Minibinder design notes: a DUF6292 family protein

The target was a DUF6292 family protein from Amycolatopsis, possibly a single domain of it.

Target sequence: MASSPFDAAAARGLRRYVRLVTAAVGPAVDTAAVHWDHPATACLVLTGRLRWFPGRDVALTWDGKHGWAMVLVTPATGALVALRYQGTDVLPVPQDVAAFSAGLFRDEFPGLPDPPPGRRAAHAREVARRLAAYAVPGRGRHLTGRGAAAPVHLYGVITSRRDPA

Starting binder, 73 residues: SEEEEKELEELLEKAMKAVEAYIEAVAKGEDTSAADKAPKEIMKVLEGKWSKSLPKRVAEVLKQIDRILARNQ

Backbone model:
Amino acid sequence: MASSPFDAAAARGLRRYVRLVTAAVGPAVDTAAVHWDHPATACLVLTGRLRWFPGRDVALTWDGKHGWAMVLVTPATGALVALRYQGTDVLPVPQDVAAFSAGLFRDEFPGLPDPPPGRRAAHAREVARRLAAYAVPGRGRHLTGRGAAAPVHLYGVITSRRDPA
Amino acid sequence: SEEEEKELEELLEKAMKAVEAYIEAVAKGEDTSAADKAPKEIMKVLEGKWSKSLPKRVAEVLKQIDRILARNQ
Repeated sequence: MASSPFDAAAARGLRRYVRLVTAAVGPAVDTAAVHWDHPATACLVLTGRLRWFPGRDVALTWDGKHGWAMVLVTPATGALVALRYQGTDVLPVPQDVAAFSAGLFRDEFPGLPDPPPGRRAAHAREVARRLAAYAVPGRGRHLTGRGAAAPVHLYGVITSRRDPA
Repeated sequence: SEEEEKELEELLEKAMKAVEAYIEAVAKGEDTSAADKAPKEIMKVLEGKWSKSLPKRVAEVLKQIDRILARNQ
């Protein structure tokens, strides 16, 4: 069964939103990956390390239930361990994600120690609708020459390969 | 002192390794009763050894490690 036009717009929107976040975080981003599946996820692998966790690579991860998180990569297994969550809004403006990342690299520990509680089924639809809005470049106009797909600087989901259970 | 700072960094690394080992044991379905104790004991040593002089930024790191452990229990 083909996906609905709404699902397609949300998927394009997520890729564009992550591209905007990547630009805001800047040269600290080594690679970015987006996976539109169940669940939809994104991962920005970062080039630096945190002062007090020097043996661990770090990444910013996104999903629709938790929003953005800074995660530590376990050296022995590659498993992702969440350190901090950016905030209560799962789709903060890109500059807020950049500020969150920068604060952690300054040993400030911004954001929340735990993911926000209380996600409801209607939340997922609202997130998809907000993502679909990111697929429209401002006034909804589709420019000539714009019809070419945006450059893909995102890959599939970086998974730990462990089972999803 | 430099010796104290190095010891602090080593203990923090041991605590994080113990937390990661606990998380792995949970993921594998192994008995976690002993693995659960190790990170808590290391964090108690850190708090006891530096309780009156622990730098605030290090105290924040310990809180983060404790939250990681708690979220995975």

The site combined target strand residues, including Thr74 and Val81 through Tyr85, with loops bearing Arg51, Trp52, Phe53, Arg56, Phe109, Pro113 and Asp114. The binder faced it with helices 1 and 3. All structures and binding changes described here were computed, and none was measured at the bench. Each trial made replacements in the current lead, the best binder up to that point.

Trial 1. The replacement p.Ala27Glu altered a helix 1 residue with no steady target contact. It was predicted to destabilize the complex severely and was dropped. Glu27 formed a salt bridge with target Arg56 and a hydrogen bond to Thr74, but the pose shifted, and binder Glu5 and Glu13 lost their salt bridges. In this background, the rearrangement apparently cost more than the new contacts returned.

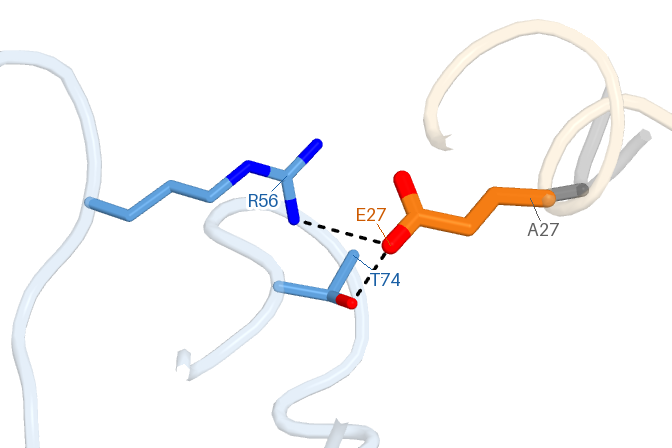
The p.Ala27Glu site with target Arg56 and Thr74, showing the old side chain in gray, the new one in orange and target residues in blue. Only one of the repeated predictions is pictured each time, with dashes for its possible hydrogen bonds; a bond that most other predictions lack is treated as absent in the text.

Trial 2. This trial combined p.Met16Phe, p.Ile23Val and p.Val58Ile. In helix 1, Met16 had rested against target Phe53 and Arg56, and Ile23 against Val81; in helix 3, Val58 had touched target Trp52. The set was predicted to impair binding greatly and was discarded. The model could not place the variant reliably, leaving no contacts to explain why these conservative changes fared poorly.

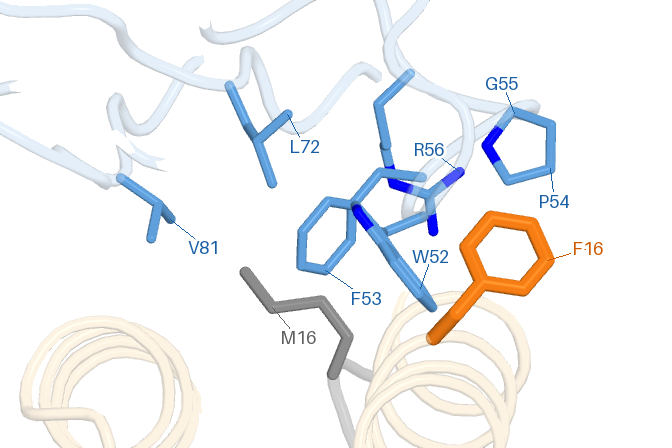
The p.Met16Phe site with target Trp52, Phe53, Arg56, Leu72 and Val81.

Trial 3. The replacements were p.Met16Tyr, p.Glu20Arg, p.Glu24Ala and p.Arg57Tyr. Met16 had lain against target Phe53 and Arg56, while Glu20 had paired with Arg56 and hydrogen-bonded to Thr74. Binder Glu24 had only grazed target Thr77, and binder Arg57 had brushed Trp52 and Phe109. Binding was predicted to diminish sharply, so the lead stood. No dependable pose emerged. Putting a positive charge beside target Arg56 was a plausible liability, though it was not tested alone.

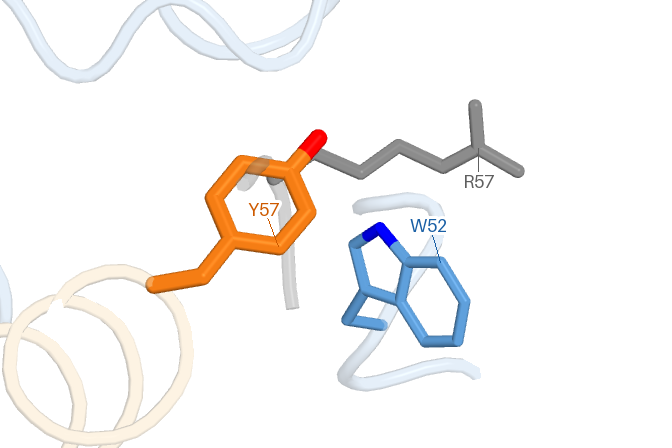
The p.Arg57Tyr site with target Trp52, overlaid on the earlier pose.

Trial 4. Here p.Met16Phe was made alone, replacing the methionine against target Phe53 and Arg56. It was predicted to stabilize the complex, and the variant became the current lead. Phe16 kept those partners and also reached target Leu72 and Val81, suggesting that a broad, nonpolar ring filled this hydrophobic patch better. The loss in trial 2 therefore seemed to stem from p.Ile23Val, p.Val58Ile or the combination.

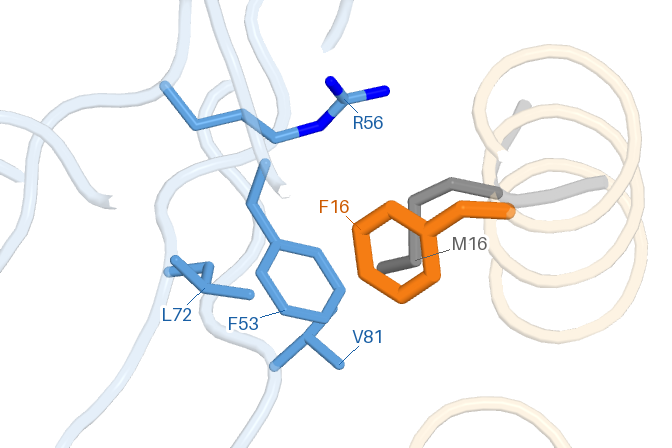
The p.Met16Phe site with target Phe53, Arg56, Leu72 and Val81.

Trial 5. Helix 1 received p.Glu5Asp, p.Glu9Ala, p.Phe16Asn and p.Lys17Trp. Glu9 had paired with target Arg51 and touched Trp52, and Phe16 had covered the patch around target Phe53. Binder Glu5 and Lys17 had just skimmed target Arg51 and Arg56, respectively. The changes were predicted to destabilize the complex heavily and were not kept. The pose was uncertain, but losing a salt bridge and exchanging the ring for a small polar amide could both have contributed.

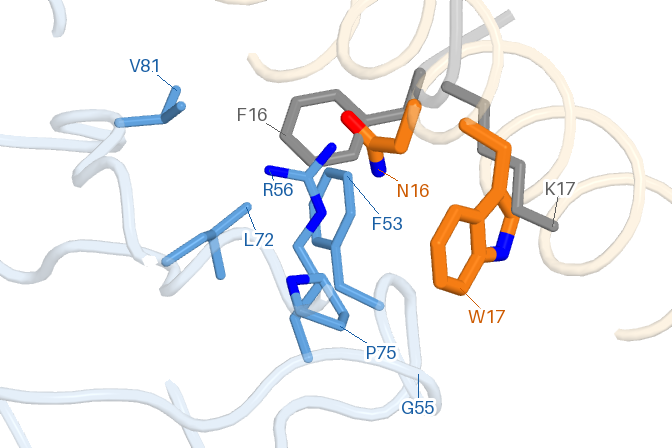
The p.Phe16Asn and p.Lys17Trp sites with target Phe53, Arg56, Leu72 and Val81.

Trial 6. This variant carried p.Leu12Phe, p.Glu20Gln, p.Ile68Leu and p.Arg71Leu. Leu12 had touched target Trp52, Glu20 had engaged Arg56 and Thr74, and Ile68 had met Val81 and Leu83. Binder Arg71 had hydrogen-bonded to the target backbone at Ala82, Leu83 and Pro113. The variant was predicted to impair binding drastically and was set aside. No trustworthy pose was found. Glutamine cannot form a salt bridge, nor can leucine's side chain donate hydrogen bonds, so lost polar contacts were possible causes.

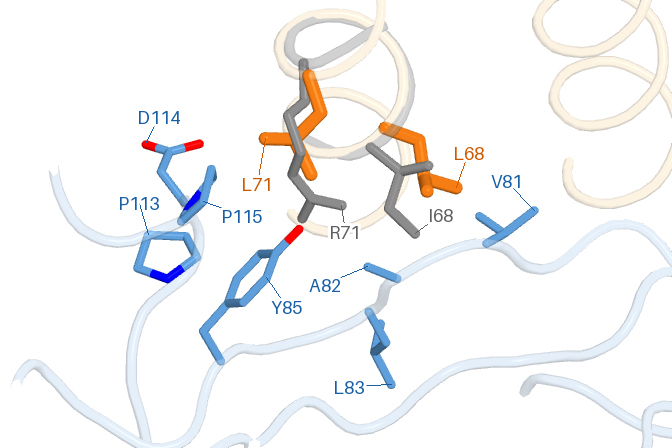
The p.Arg71Leu and p.Ile68Leu sites with target Val81, Ala82, Leu83 and Pro113, overlaid on the earlier pose.

Trial 7. The replacements were p.Glu13Lys, p.Glu20Asp, p.Val61Met and p.Gln64Thr. Both glutamates had paired with target Arg56, and Glu20 had also bonded to Thr74. Val61 had touched target Trp52 and Phe109, while Gln64 had contacted Phe109 and hydrogen-bonded to Arg84. Together they were predicted to boost binding, and all were carried forward. In a shifted pose, Lys13 lay against target Trp52, and Asp20 kept the Arg56 salt bridge while touching Phe53. Met61 and Thr64 retained their predecessors' partners, with Thr64 adding target Leu83. Binder Phe16 left target Arg56 and Leu72 for Trp52 and Phe109. A closer fit around the aromatic cluster may have helped, but no single replacement could be credited.

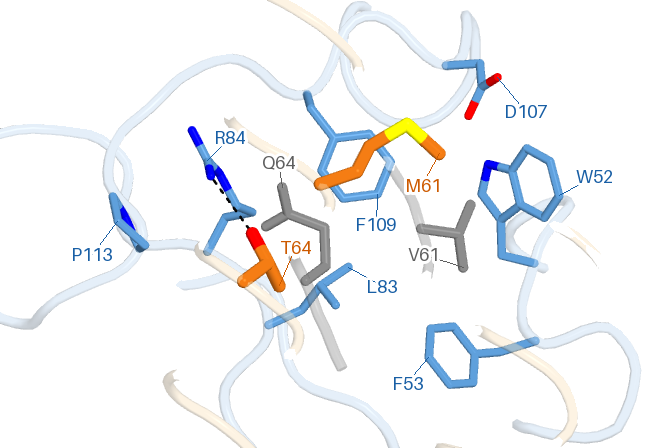
The p.Gln64Thr and p.Val61Met sites with target Trp52, Leu83, Arg84 and Phe109.

Trial 8. The replacement p.Ile23Leu changed a residue lying against target Arg56 and Val81. Predicted binding was essentially unchanged, and the lead stayed. Leu23 had the same partners, so either isomer seemed to supply enough nonpolar bulk.

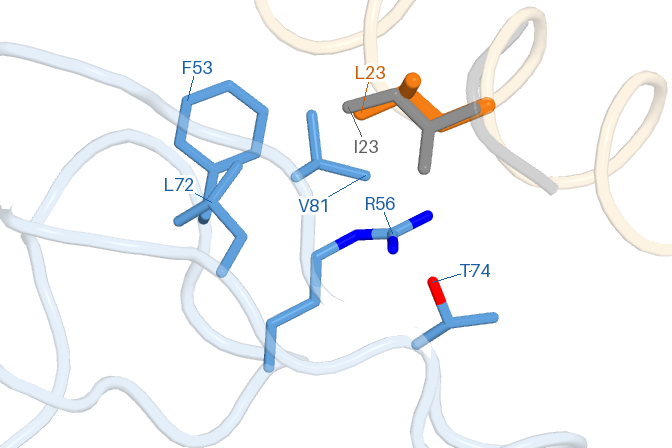
The p.Ile23Leu site with target Arg56, Val81 and their neighbors.

Trial 9. In helix 3, p.Arg67Ser removed an arginine that had touched target Pro113 and formed a salt bridge with Asp114. It was predicted to leave the complex about as stable and was not adopted. Ser67 hydrogen-bonded to target Asp114 and the Pro113 backbone, which probably compensated for the lost charge pair.

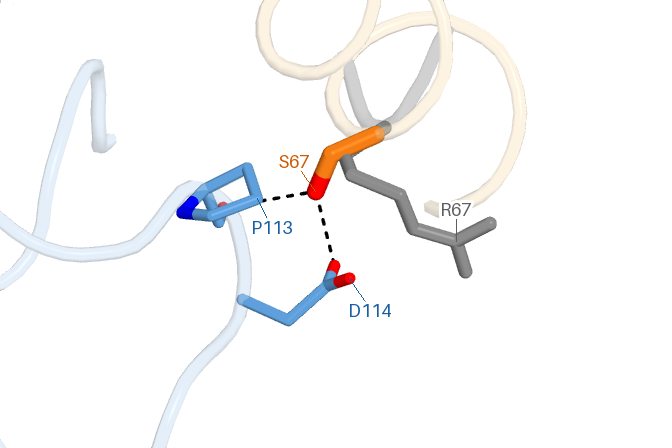
The p.Arg67Ser site with target Pro113 and Asp114.

Trial 10. This trial joined p.Glu9Lys, p.Leu12Pro, p.Arg57Phe and p.Arg71Met. Glu9 had paired with target Arg51, and Leu12 had touched Trp52. Binder Arg57 had paired with target Asp107 while sitting near the like-charged Arg51, and binder Arg71 had bonded to the target backbone at Ala82 and Pro113. The set was predicted to diminish binding and was dropped. Lys9 found no steady partner, Phe57 made only glancing contact, and Met71 settled against target Val81 without the hydrogen bonds. Pro12 still touched target Trp52, although proline tends to strain a helix. Any of these might have contributed.

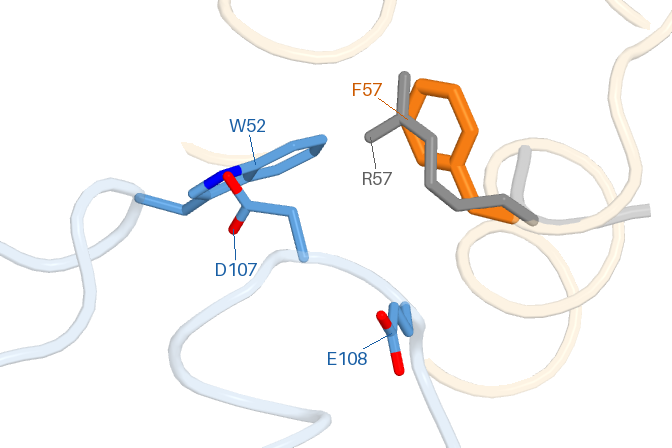
The p.Arg57Phe site with target Trp52, Asp107 and Glu108.

Trial 11. The variant combined p.Leu12Phe, p.Asp20Pro, p.Arg57Glu and p.Glu60Thr. Leu12 had touched target Trp52, while binder Asp20, Arg57 and Glu60 had formed salt bridges with target Arg56, Asp107 and Arg84, respectively. It was predicted to destabilize the complex greatly, and the lead was retained. Its placement was unresolved. Likely liabilities included the removed charge pairs, a proline within helix 1 and an acid facing target Asp107.

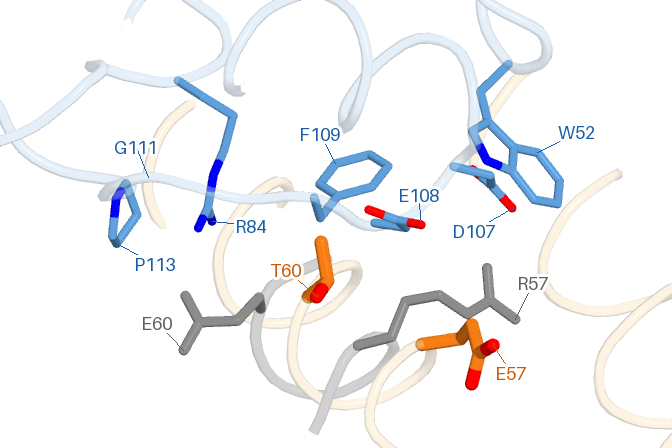
The p.Glu60Thr and p.Arg57Glu sites with target Arg84, Asp107 and Glu108, overlaid on the earlier pose.

Trial 12. The replacements were p.Ala27Gln, p.Glu60Tyr and p.Arg67Lys. Ala27 had by now come to touch target Thr74, Glu60 had paired with Arg84, and binder Arg67 had engaged target Pro113 and Asp114. They were predicted to impair binding and were not carried forward. The pose shifted: Gln27 met target Thr77, Tyr60 spread across Phe53, Leu83, Arg84 and Phe109, and Lys67 reached Val81 and the Pro113 backbone. Binder Lys13 and Phe16 lost target Trp52, and Phe16 also lost Phe109. The bulky tyrosine may have displaced helix 1 from the aromatic cluster, though its effect was not isolated.

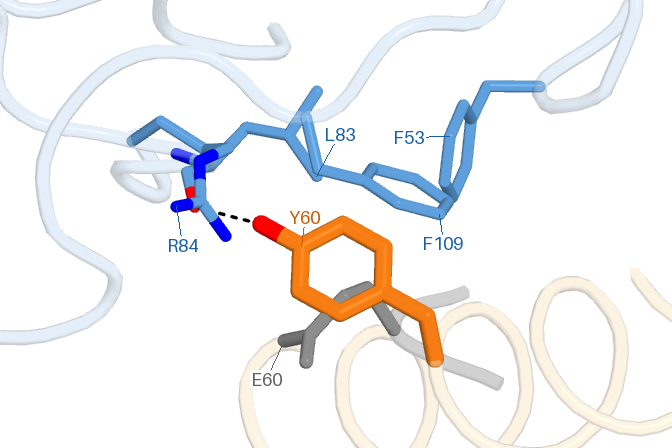
The p.Glu60Tyr site with target Phe53, Leu83, Arg84 and Phe109.

Trial 13. The replacement p.Ala27Glu was made in the current lead, where the alanine touched target Thr74. It was predicted to have little effect on binding and was not kept. Glu27 again bonded to target Arg56 and Thr74, this time without shifting the pose. Binder Glu24 lost its own salt bridge to that arginine, so one acid seemed merely to take over from another.

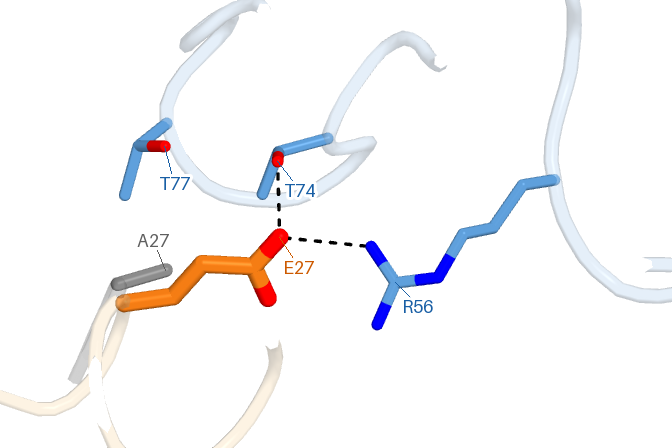
The p.Ala27Glu site with target Arg56, Thr74 and Thr77.

Trial 14. Helix 1 received p.Tyr22Phe, p.Ile23Leu and p.Ala27Glu. Tyr22 had made no steady target contact, Ile23 had touched target Arg56 and Val81, and Ala27 had touched Thr74. The combination was predicted to improve binding and became the current lead. Phe22 stayed off the interface, Leu23 kept the same partners, and Glu27 paired with target Arg56 beside Thr74. Binder Arg57 lost both its salt bridge to target Asp107 and its unfavorable closeness to Arg51. Since the replacements at 23 and 27 had each been neutral on the same lead, the gain presumably came from Phe22 or from their joint action. The contacts did not settle which.

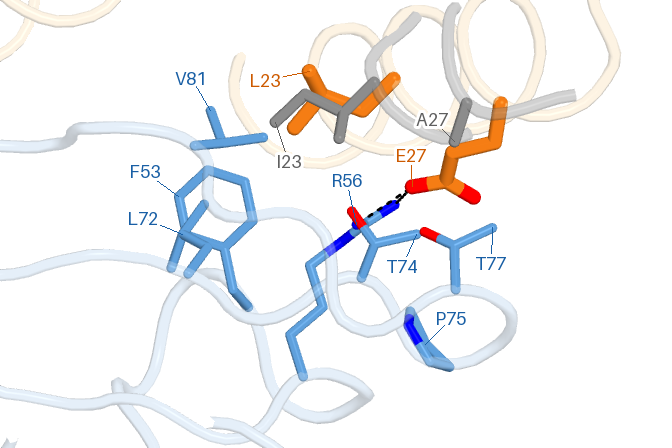
The p.Ile23Leu and p.Ala27Glu sites with target Arg56, Thr74 and Val81.

Trial 15. The single replacement p.Met61Leu altered the helix 3 residue touching target Trp52 and Phe109. It was predicted to diminish binding steeply and was discarded. Leu61 kept only target Phe109, and binder Thr64 lost contact with that ring. Valine had reached both aromatics in an earlier pose, so the problem was probably how leucine's shape fitted this pose, more than length alone.

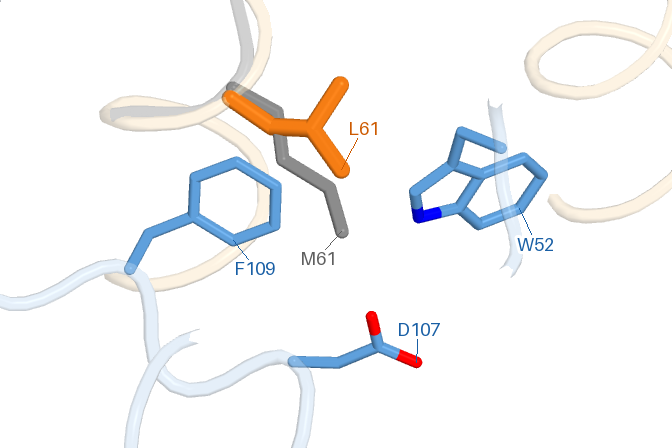
The p.Met61Leu site with target Trp52, Asp107 and Phe109.

Trial 16. This trial combined p.Leu23Glu, p.Arg57Gln, p.Lys63Arg and p.Arg67Val. Leu23 had lain against target Arg56 and Val81, and binder Arg57 against target Asp107. Binder Lys63 and Arg67 had touched target Pro113, with Arg67 also pairing with Asp114. The set was predicted to destabilize the complex severely, so the lead stood. In a shifted pose, Glu23 bonded to target Arg56 and Thr74 but left Val81, and Gln57 met Trp52 and Phe109. Binder Arg63 approached the like-charged target Arg84, while Val67 scarcely reached the target. Binder Lys13 and Phe16 lost the same aromatic contacts as in trial 12, which probably outweighed the gains.

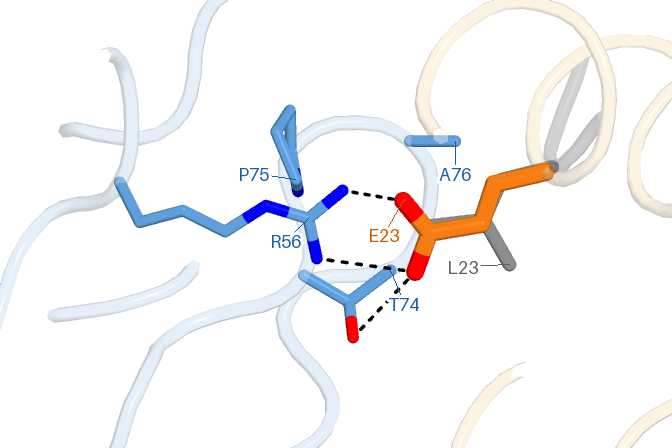
The p.Leu23Glu site with target Arg56, Thr74 and Pro75.

The best design was that of trial 14, carrying p.Glu13Lys, p.Met16Phe, p.Glu20Asp, p.Tyr22Phe, p.Ile23Leu, p.Ala27Glu, p.Val61Met and p.Gln64Thr. Its interface was modelled with confidence, and it was predicted to bind far better than the starting design.

Final binder: SEEEEKELEELLKKAFKAVDAFLEAVEKGEDTSAADKAPKEIMKVLEGKWSKSLPKRVAEMLKTIDRILARNQ

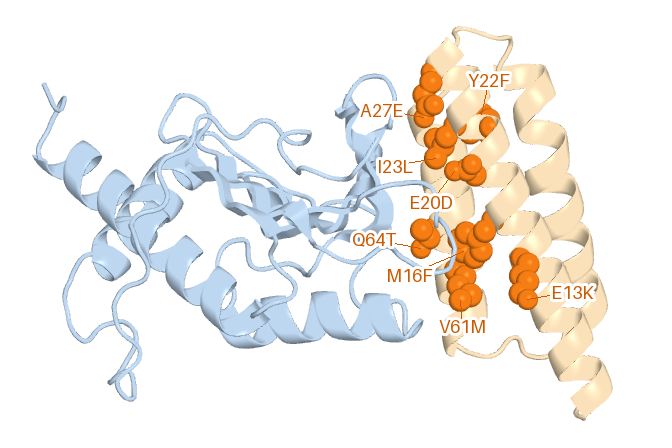
The whole final complex, with the target in pale blue, the binder in pale orange and side chains that differ from the start as orange spheres.

The predictions favored a binder that covered the target's aromatic cluster of Trp52, Phe53 and Phe109. The clearest evidence supported phenylalanine at binder position 16 and methionine over leucine at 61, with Leu12, Lys13, Val19 and Thr64 completing the cover. Position 23 suited leucine or isoleucine against target Val81.

Around this core, the favored design set binder acids at 9, 20 and 60 against target Arg51, Arg56 and Arg84, respectively, while the value of another acid at 27 depended on the background. Hydrogen-bond donors at binder positions 67 and 71 served target Pro113 and Asp114, and serine sufficed at 67. The predictions argued against changes that drew the binder off the aromatic cluster, even when they added contacts elsewhere. Helix prolines, lost salt bridges and like charges at the interface also looked worth avoiding, although that evidence came from combined replacements.